# Shaping a minibinder against a Rhodococcus OmpR/PhoB-type protein

The target is an OmpR/PhoB-type domain-containing protein from Rhodococcus, or possibly one domain of it. The site is a mostly helical surface where exposed hydrophobic side chains are bordered by arginines.

Target sequence: MAVLGELEITVGGARHELPSGNRIRALWVCLVLEPQRTVPVDVLIDAVWGSEPPRRARESIHVYISQLRMFAQRCGVDPGLIETKNRGYRLAVDRHVVDWCRVLVEYDTARELHRKSSLPESIAALDKAAADFHKPILGGAQGGTKLGAFVQKMEEVELALIELRNEVMLDMGELHTVVSELQALVFEYPVHETLHGQLMRALFRSGRQIEALEVYSKLREDLSDGFGVEPGSDIRAIHRSILASQSGRPSVQVAL

Starting minibinder, 81 residues long: GSLSDGDKQFLSEFLKQLKDDEGAQKFMTEMFEIYYNYKELGSEAGREEYFSIMDEIYRDDPDFANFIKEMLELMLVAYLS

In silico complex, binder last:
Amino acid sequence: MAVLGELEITVGGARHELPSGNRIRALWVCLVLEPQRTVPVDVLIDAVWGSEPPRRARESIHVYISQLRMFAQRCGVDPGLIETKNRGYRLAVDRHVVDWCRVLVEYDTARELHRKSSLPESIAALDKAAADFHKPILGGAQGGTKLGAFVQKMEEVELALIELRNEVMLDMGELHTVVSELQALVFEYPVHETLHGQLMRALFRSGRQIEALEVYSKLREDLSDGFGVEPGSDIRAIHRSILASQSGRPSVQVAL
Amino acid sequence: GSLSDGDKQFLSEFLKQLKDDEGAQKFMTEMFEIYYNYKELGSEAGREEYFSIMDEIYRDDPDFANFIKEMLELMLVAYLS
Repeated sequence: MAVLGELEITVGGARHELPSGNRIRALWVCLVLEPQRTVPVDVLIDAVWGSEPPRRARESIHVYISQLRMFAQRCGVDPGLIETKNRGYRLAVDRHVVDWCRVLVEYDTARELHRKSSLPESIAALDKAAADFHKPILGGAQGGTKLGAFVQKMEEVELALIELRNEVMLDMGELHTVVSELQALVFEYPVHETLHGQLMRALFRSGRQIEALEVYSKLREDLSDGFGVEPGSDIRAIHRSILASQSGRPSVQVAL
Repeated sequence: GSLSDGDKQFLSEFLKQLKDDEGAQKFMTEMFEIYYNYKELGSEAGREEYFSIMDEIYRDDPDFANFIKEMLELMLVAYLS
């Protein structure tokens, strides 16, 4: 069950797109976001329509559920997996069949592998998780704040995957590759301090300390111009360490 | 006229799913009773007005409105046959 891009069910290697229509897609998403948990009809109404539900929203939810069960039957999925409960509906599927749930597991696996210095295996786990992301998240389905909040959460998870991958690449000494990737990333995220800090460390370790200092200066300018703030303590510490080692050799005073 | 084989299967699949959802059954039964009364006892203009009201209520989801209208028409053909 895919929600990190087009809304799909895969059965026996065949991919089936969900029925068209923003409301039925928003309803499906709300169930897939809560696997094995009963979602109350009032929560489903708020997730599908937000503050402007139709007069007969509860009955509409019941009919949409019947449509989703028809879709499941046509895909060769047991429609009984969409369960009617006393106060709502439950998608009775294991979390591992849902892409966003697998991504969280793979991220945790990659973090543990990184702590153990199993660096190639950590990259493999991160690449596996990243492969599930196909924009736009939720296939662009829109609804109440629950859907928007999930999109924001998964965007943060996607950035966390990228940040960890950069750290693993730095630890592997893959400096040329990670500099190239980070230069594109800081262009896309011009005030993201962690990414800039990673780029500064990668450039410094490559003997490109002048460029590392220029990255910091550009970030500071963009933060000041856009938000009226100074860079945070972590990136300032990276900057100070680069300045302290400007005698032409790497310093062992700070872990860069 | 009569239902095609594809229309029969589409209606049968929907009715099968309705059996497991009392809320959906109640909604569709009520909607069919209103539609039947316009079609059999009312007028074609009354039927069109009923569908116009559905389009207004569900103007943000025309696929849902069209689905309900299609099911009501198939249910009527099946009921009269």

Target residues V63, Y64, Q67 and M70 run down the middle of the site, with R23, R56, R69 and R74 around the edge. The structures and binding effects described here are computed, so they are plausible estimates rather than measurements. Each variant is made from, and compared with, the best design so far, which I call the parent. All mutations are in the binder.

## The face against the central target helix

Q17K puts a lysine on binder helix 1, where the glutamine lies against target S66, R69 and M70. The variant is predicted to bind worse. It has no reliable modelled pose, but a positive charge beside target R69 is a plausible liability.

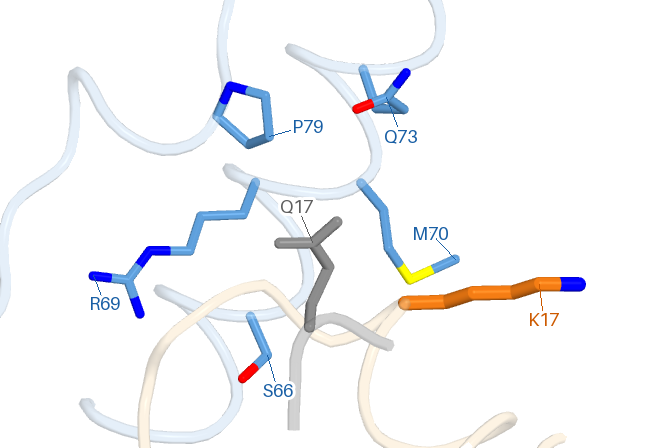
Q17K laid onto the parent's pose near target S66, R69 and M70, with the old side chain gray, the new one orange and target residues blue. In every panel, a dashed line is a polar contact in that particular model; the text counts only contacts that most of the models share.

F14N/F64S replaces two rings, one on helix 1 touching target V63, S66 and M70, the other on helix 4 touching target S60, V63 and Y64. The modelled interface deteriorates, and the binder's placement becomes uncertain. Small polar groups probably cover target V63 poorly, though the two effects cannot be separated.

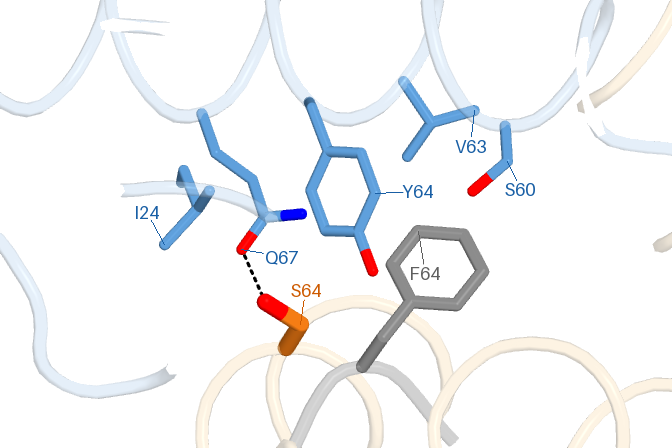
F64S with target S60, V63, Y64 and Q67.

F67L trims the helix 4 residue that rests on target Q67. Predicted binding is worse, with no dependable pose to inspect. A flat ring may cover the glutamine better than a branched leucine does.

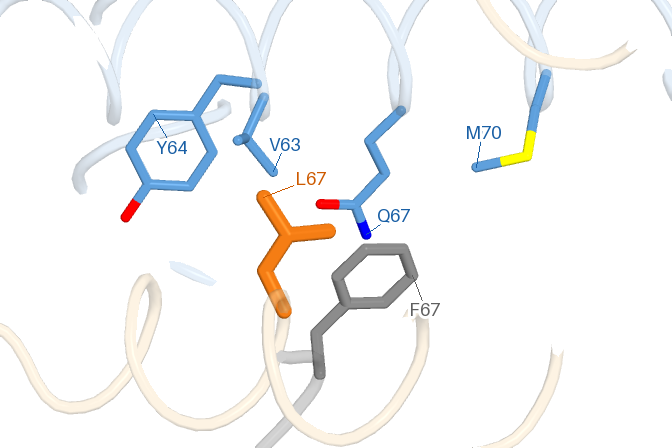
F67L with target V63, Y64, Q67 and M70.

Q17M/G46A changes the glutamine beside target S66, R69 and M70, along with a helix 3 glycine that has no lasting target contact. The modelled interface improves, and this becomes the parent. Binder M17 keeps the old neighbours and also reaches target Q73 and P79, while A46 stays off the interface. A flexible, uncharged, hydrophobic chain seems to suit this patch, but the alanine could also help by stabilizing its helix.

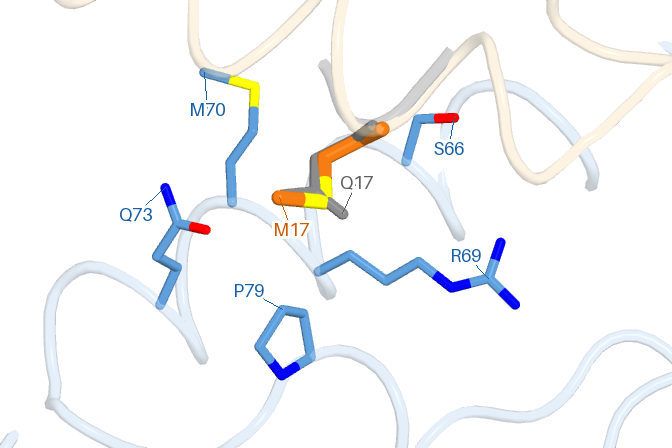
Q17M with target S66, R69, M70, Q73 and P79.

A24L enlarges a helix 2 alanine tucked against target H62 and V63. This variant is predicted to bind far worse. It cannot be placed with confidence, and I suspect the helices approach too closely here to admit a leucine.

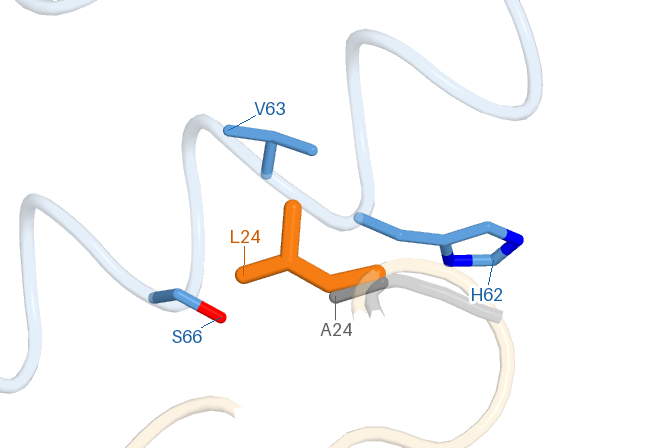
A24L laid onto the parent's pose, with target H62, V63 and S66.

D7E/T29S makes conservative changes in helices 1 and 2, at positions without persistent target contacts. The modelled interface deteriorates. Neither new residue engages the target, so the contacts leave this unexplained.

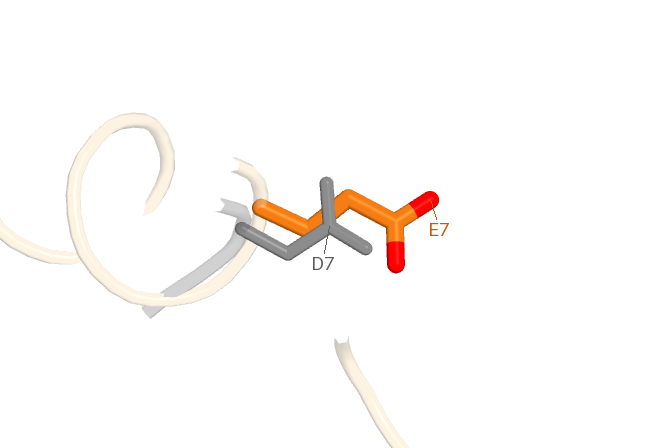
D7E, with no target residue close enough to draw.

F64L removes the ring lying on target S60, V63 and Y64 while keeping the position hydrophobic. The design is predicted to bind worse. Leucine touches the same residues, but binder F14, A24 and M28 all lose target V63, as binder F67 gains it. The ring at 64 probably helps seat the whole cluster around that valine.

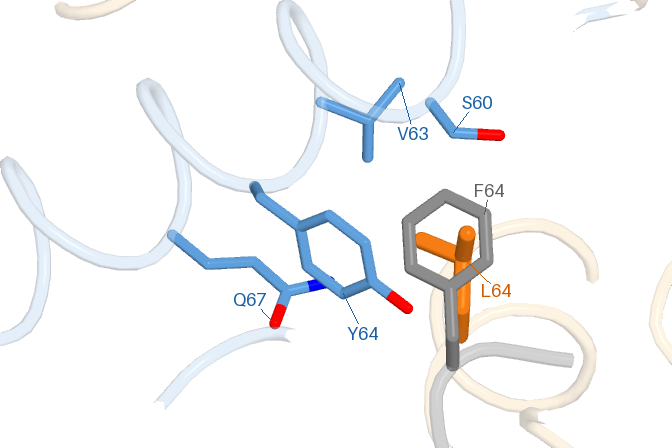
F64L with target S60, V63, Y64 and Q67.

## The loop before helix 4 and the flank of helix 1

D61W replaces a loop aspartate that lies against target R23 and hydrogen-bonds to target Y64. The modelled interface deteriorates sharply, and no trustworthy pose emerges. Tryptophan cannot accept that hydrogen bond or complement the arginine's charge, and it may also be too bulky.

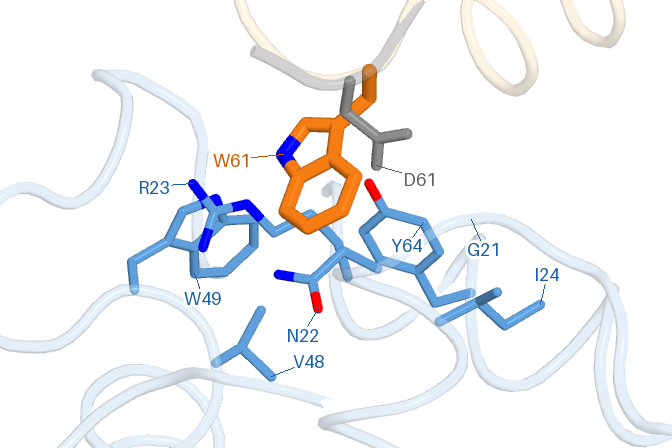
D61W laid onto the parent's pose, with target R23, W49 and Y64 among its neighbours.

L18V shortens a helix 1 residue that only grazes target S66. It is predicted to bind better and is carried forward. Valine grazes the same serine, so the contacts do not explain the gain; a change in the binder's own packing is one possibility.

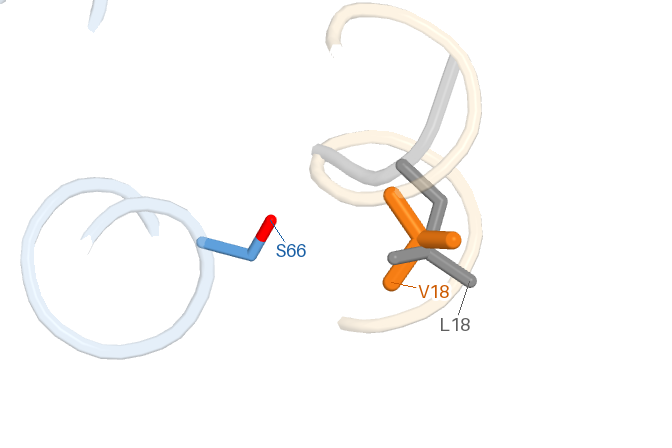
L18V beside target S66.

F10A strips the ring from a helix 1 position that, in the parent, leans on target M70 and R74. The modelled interface improves greatly, giving a new parent. Alanine hardly reaches target M70, and the gains appear far away on helix 3: binder I53 meets target R56, and binder E56 lies against target R55 and hydrogen-bonds to its backbone. Meanwhile binder A24 loses target V63, and binder F27 and E30 let go of target R56, breaking a salt bridge. My reading is that removing the ring lets the binder settle at a different angle.

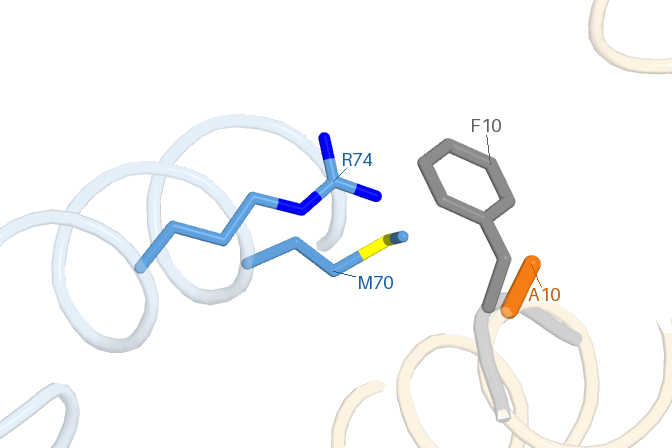
F10A with target M70 and R74.

## The charged rim and the aromatic centre

D60M changes a helix 3 aspartate that now forms a salt bridge with target R23 and both touches and hydrogen-bonds to target W49. The variant is predicted to bind worse. Methionine contacts target W49, P54, S60 and Y64, but this broader packing apparently does not repay the lost polar interactions.

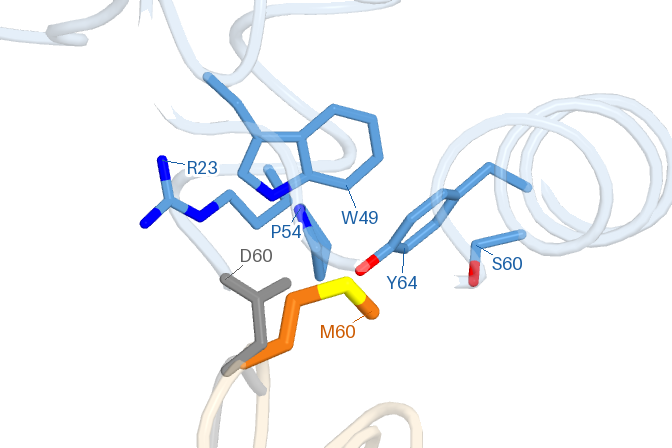
D60M with target R23, W49, P54, S60 and Y64.

F64N/F67V alters both interface rings of helix 4, the first covering target S60, V63, Y64 and Q67, the second Q67 and M70. The modelled interface deteriorates badly. The asparagine retains target Y64 and hydrogen-bonds to Q67, while the valine keeps only Q67. Binder D61 and I68 gain some packing, but binder F14 and M28 lose target V63, and binder E56 loses its backbone hydrogen bond. A new polar contact seems a poor exchange for broad aromatic cover.

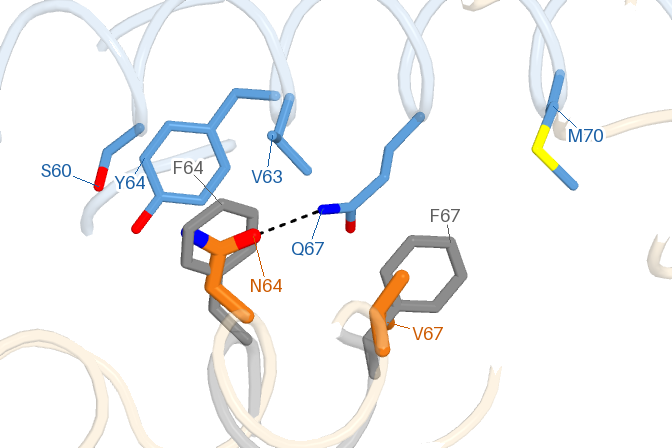
F64N/F67V with target S60, V63, Y64, Q67 and M70.

E30W puts a large ring on helix 2, where the glutamate no longer has a steady partner. Predicted binding is essentially unchanged, and the parent stays. Tryptophan lies on target R56 and binder F14 picks up target S66, but binder E56 loses its hydrogen bond to target R55, so gains and losses may cancel.

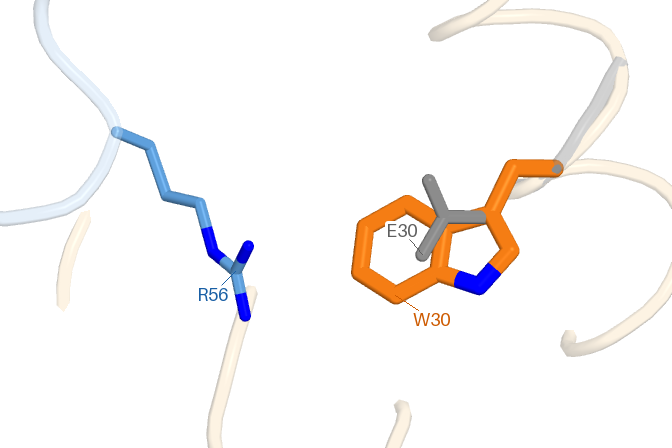
E30W beside target R56.

E13K/E30H reverses the helix 1 charge that pairs with target R74 and replaces the same unpartnered helix 2 glutamate. This design is predicted to bind far worse. Lysine touches target M70 but loses the salt bridge, and histidine finds no steady partner, although binder E56 now pairs with target R56. Repulsion from target R74 is the likeliest cause, but E13K is not tested alone.

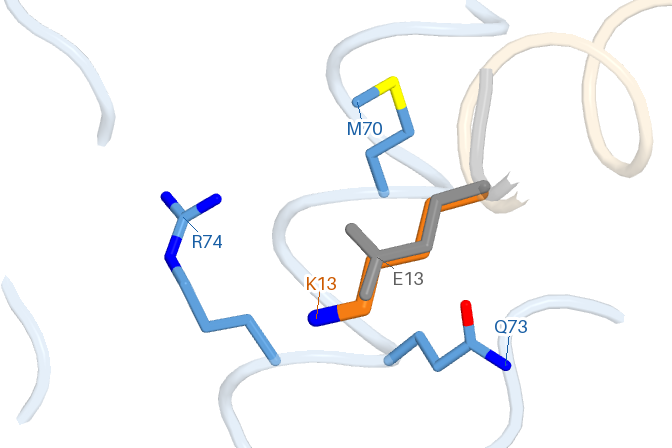
E13K with target M70, Q73 and R74.

F14Y/A24L adds a hydroxyl to the ring on target V63 and M70 and enlarges the alanine against target H62. The modelled interface deteriorates severely, leaving the pose unresolved. A24L alone is very damaging in an earlier parent and could account for this, so we learn little about the tyrosine.

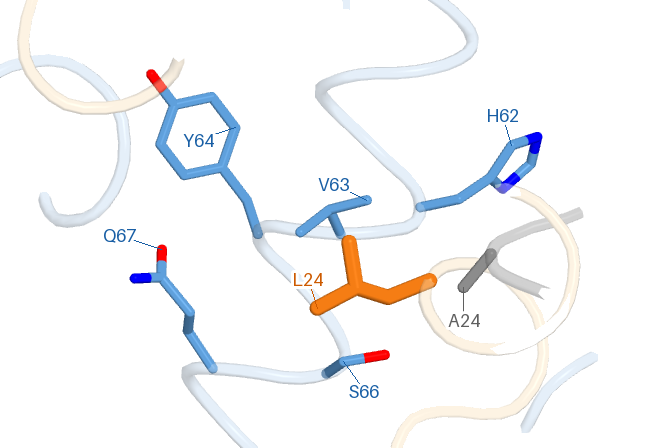
A24L laid onto the parent's pose, with target H62, V63, Y64, S66 and Q67.

A10M/E30D lengthens the alanine that skims target M70 and shortens the free glutamate. Predicted binding is much worse. Methionine only brushes target M70 and R74, and aspartate makes no lasting contact. Binder E13 gains target M70 and A24 regains target V63, but packing is lost between binder F14 and target M70, binder D21 and target Y89, and binder M28 and target V63. Renewed bulk at position 10 may unseat the binder, consistent with F10A, though E30D could contribute.

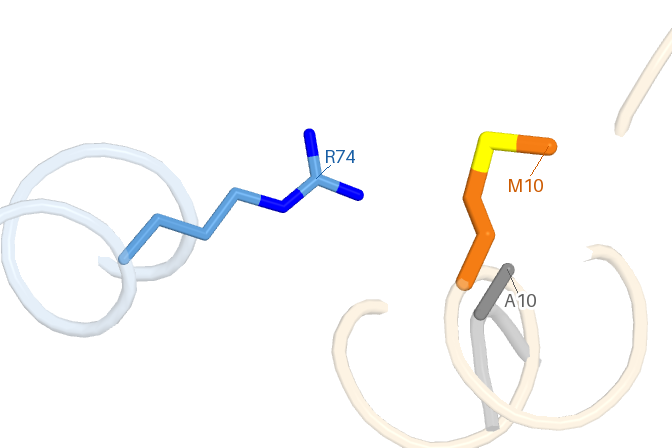
A10M near target R74.

## Binder helices 3 and 4

E48K reverses a helix 3 charge that has no regular contact with the target. The modelled interface holds about level, and the mutation is not kept. Binder E30 recovers its salt bridge to target R56, but the lysine stays unengaged, which probably explains the tolerance.

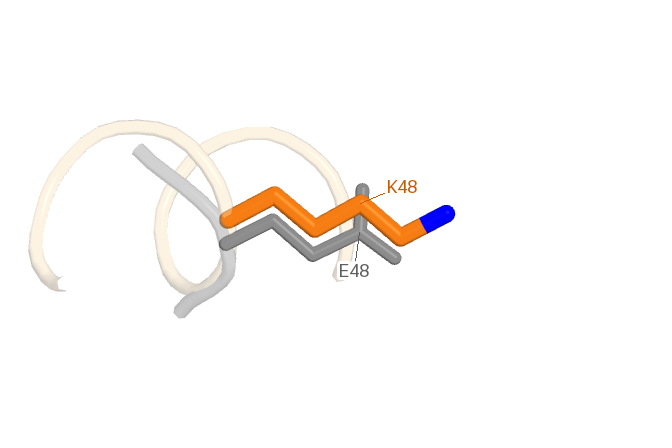
E48K, with no target residue near enough to show.

F67H puts a smaller, polar ring where phenylalanine spans target Q67 and M70. The variant is predicted to bind far worse. Histidine touches and hydrogen-bonds to target Q67 but loses M70, while binder A24 regains target V63. Taken with the leucine and valine variants, this suggests that the position needs a large nonpolar ring.

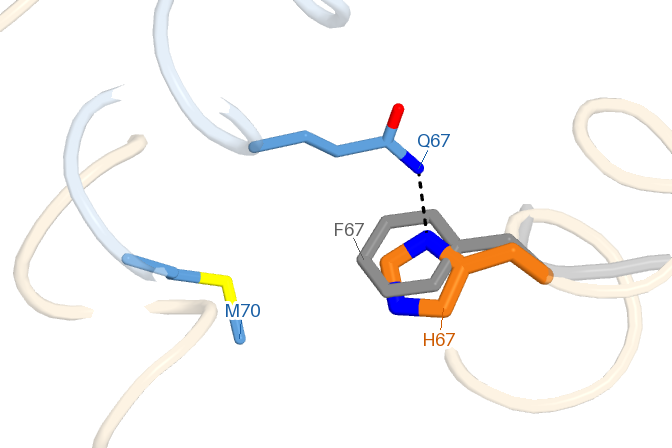
F67H with target Q67 and M70.

## The interface as a whole

The best design carries F10A/Q17M/L18V/G46A. It has a confidently modelled interface and is predicted to bind far better than the start.

Final sequence: GSLSDGDKQALSEFLKMVKDDEGAQKFMTEMFEIYYNYKELGSEAAREEYFSIMDEIYRDDPDFANFIKEMLELMLVAYLS

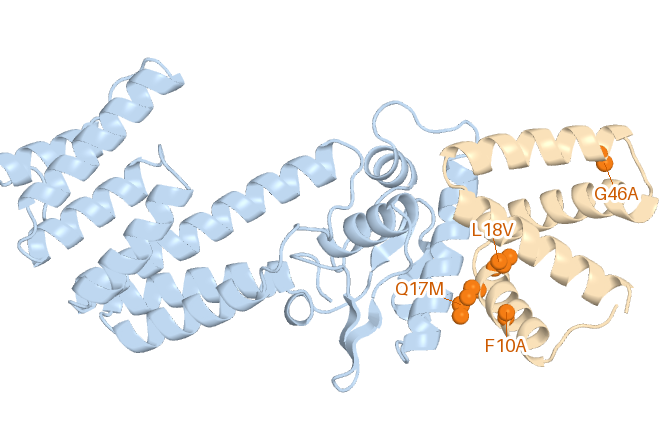
The final complex, with the target pale blue, the binder pale orange and side chains that differ from the start as orange spheres.

The predictions favor a hydrophobic centre, with binder F14, F27, M28 and F64 gathered around target V63, and binder F67 across target Q67 and M70. The case for phenylalanine is clearest at 64 and 67, where even leucine falls short. Beside this centre they favor methionine at binder position 17, introduced together with alanine at 46, as well as valine at 18 and the small size of alanine at 10 and 24.

At the rim, the predictions favor acids facing arginines: binder E13 with target R74, binder D60 with target R23 and W49, and binder D61 with target R23 and Y64. Binder D21 engages target R69 and Y89 similarly, though it is never varied. They argue against bulk at binder positions 10 and 24, positive charge at 13 and 17, hydrophobic replacements at 60 and 61, and trading a central phenylalanine for a hydrogen bond.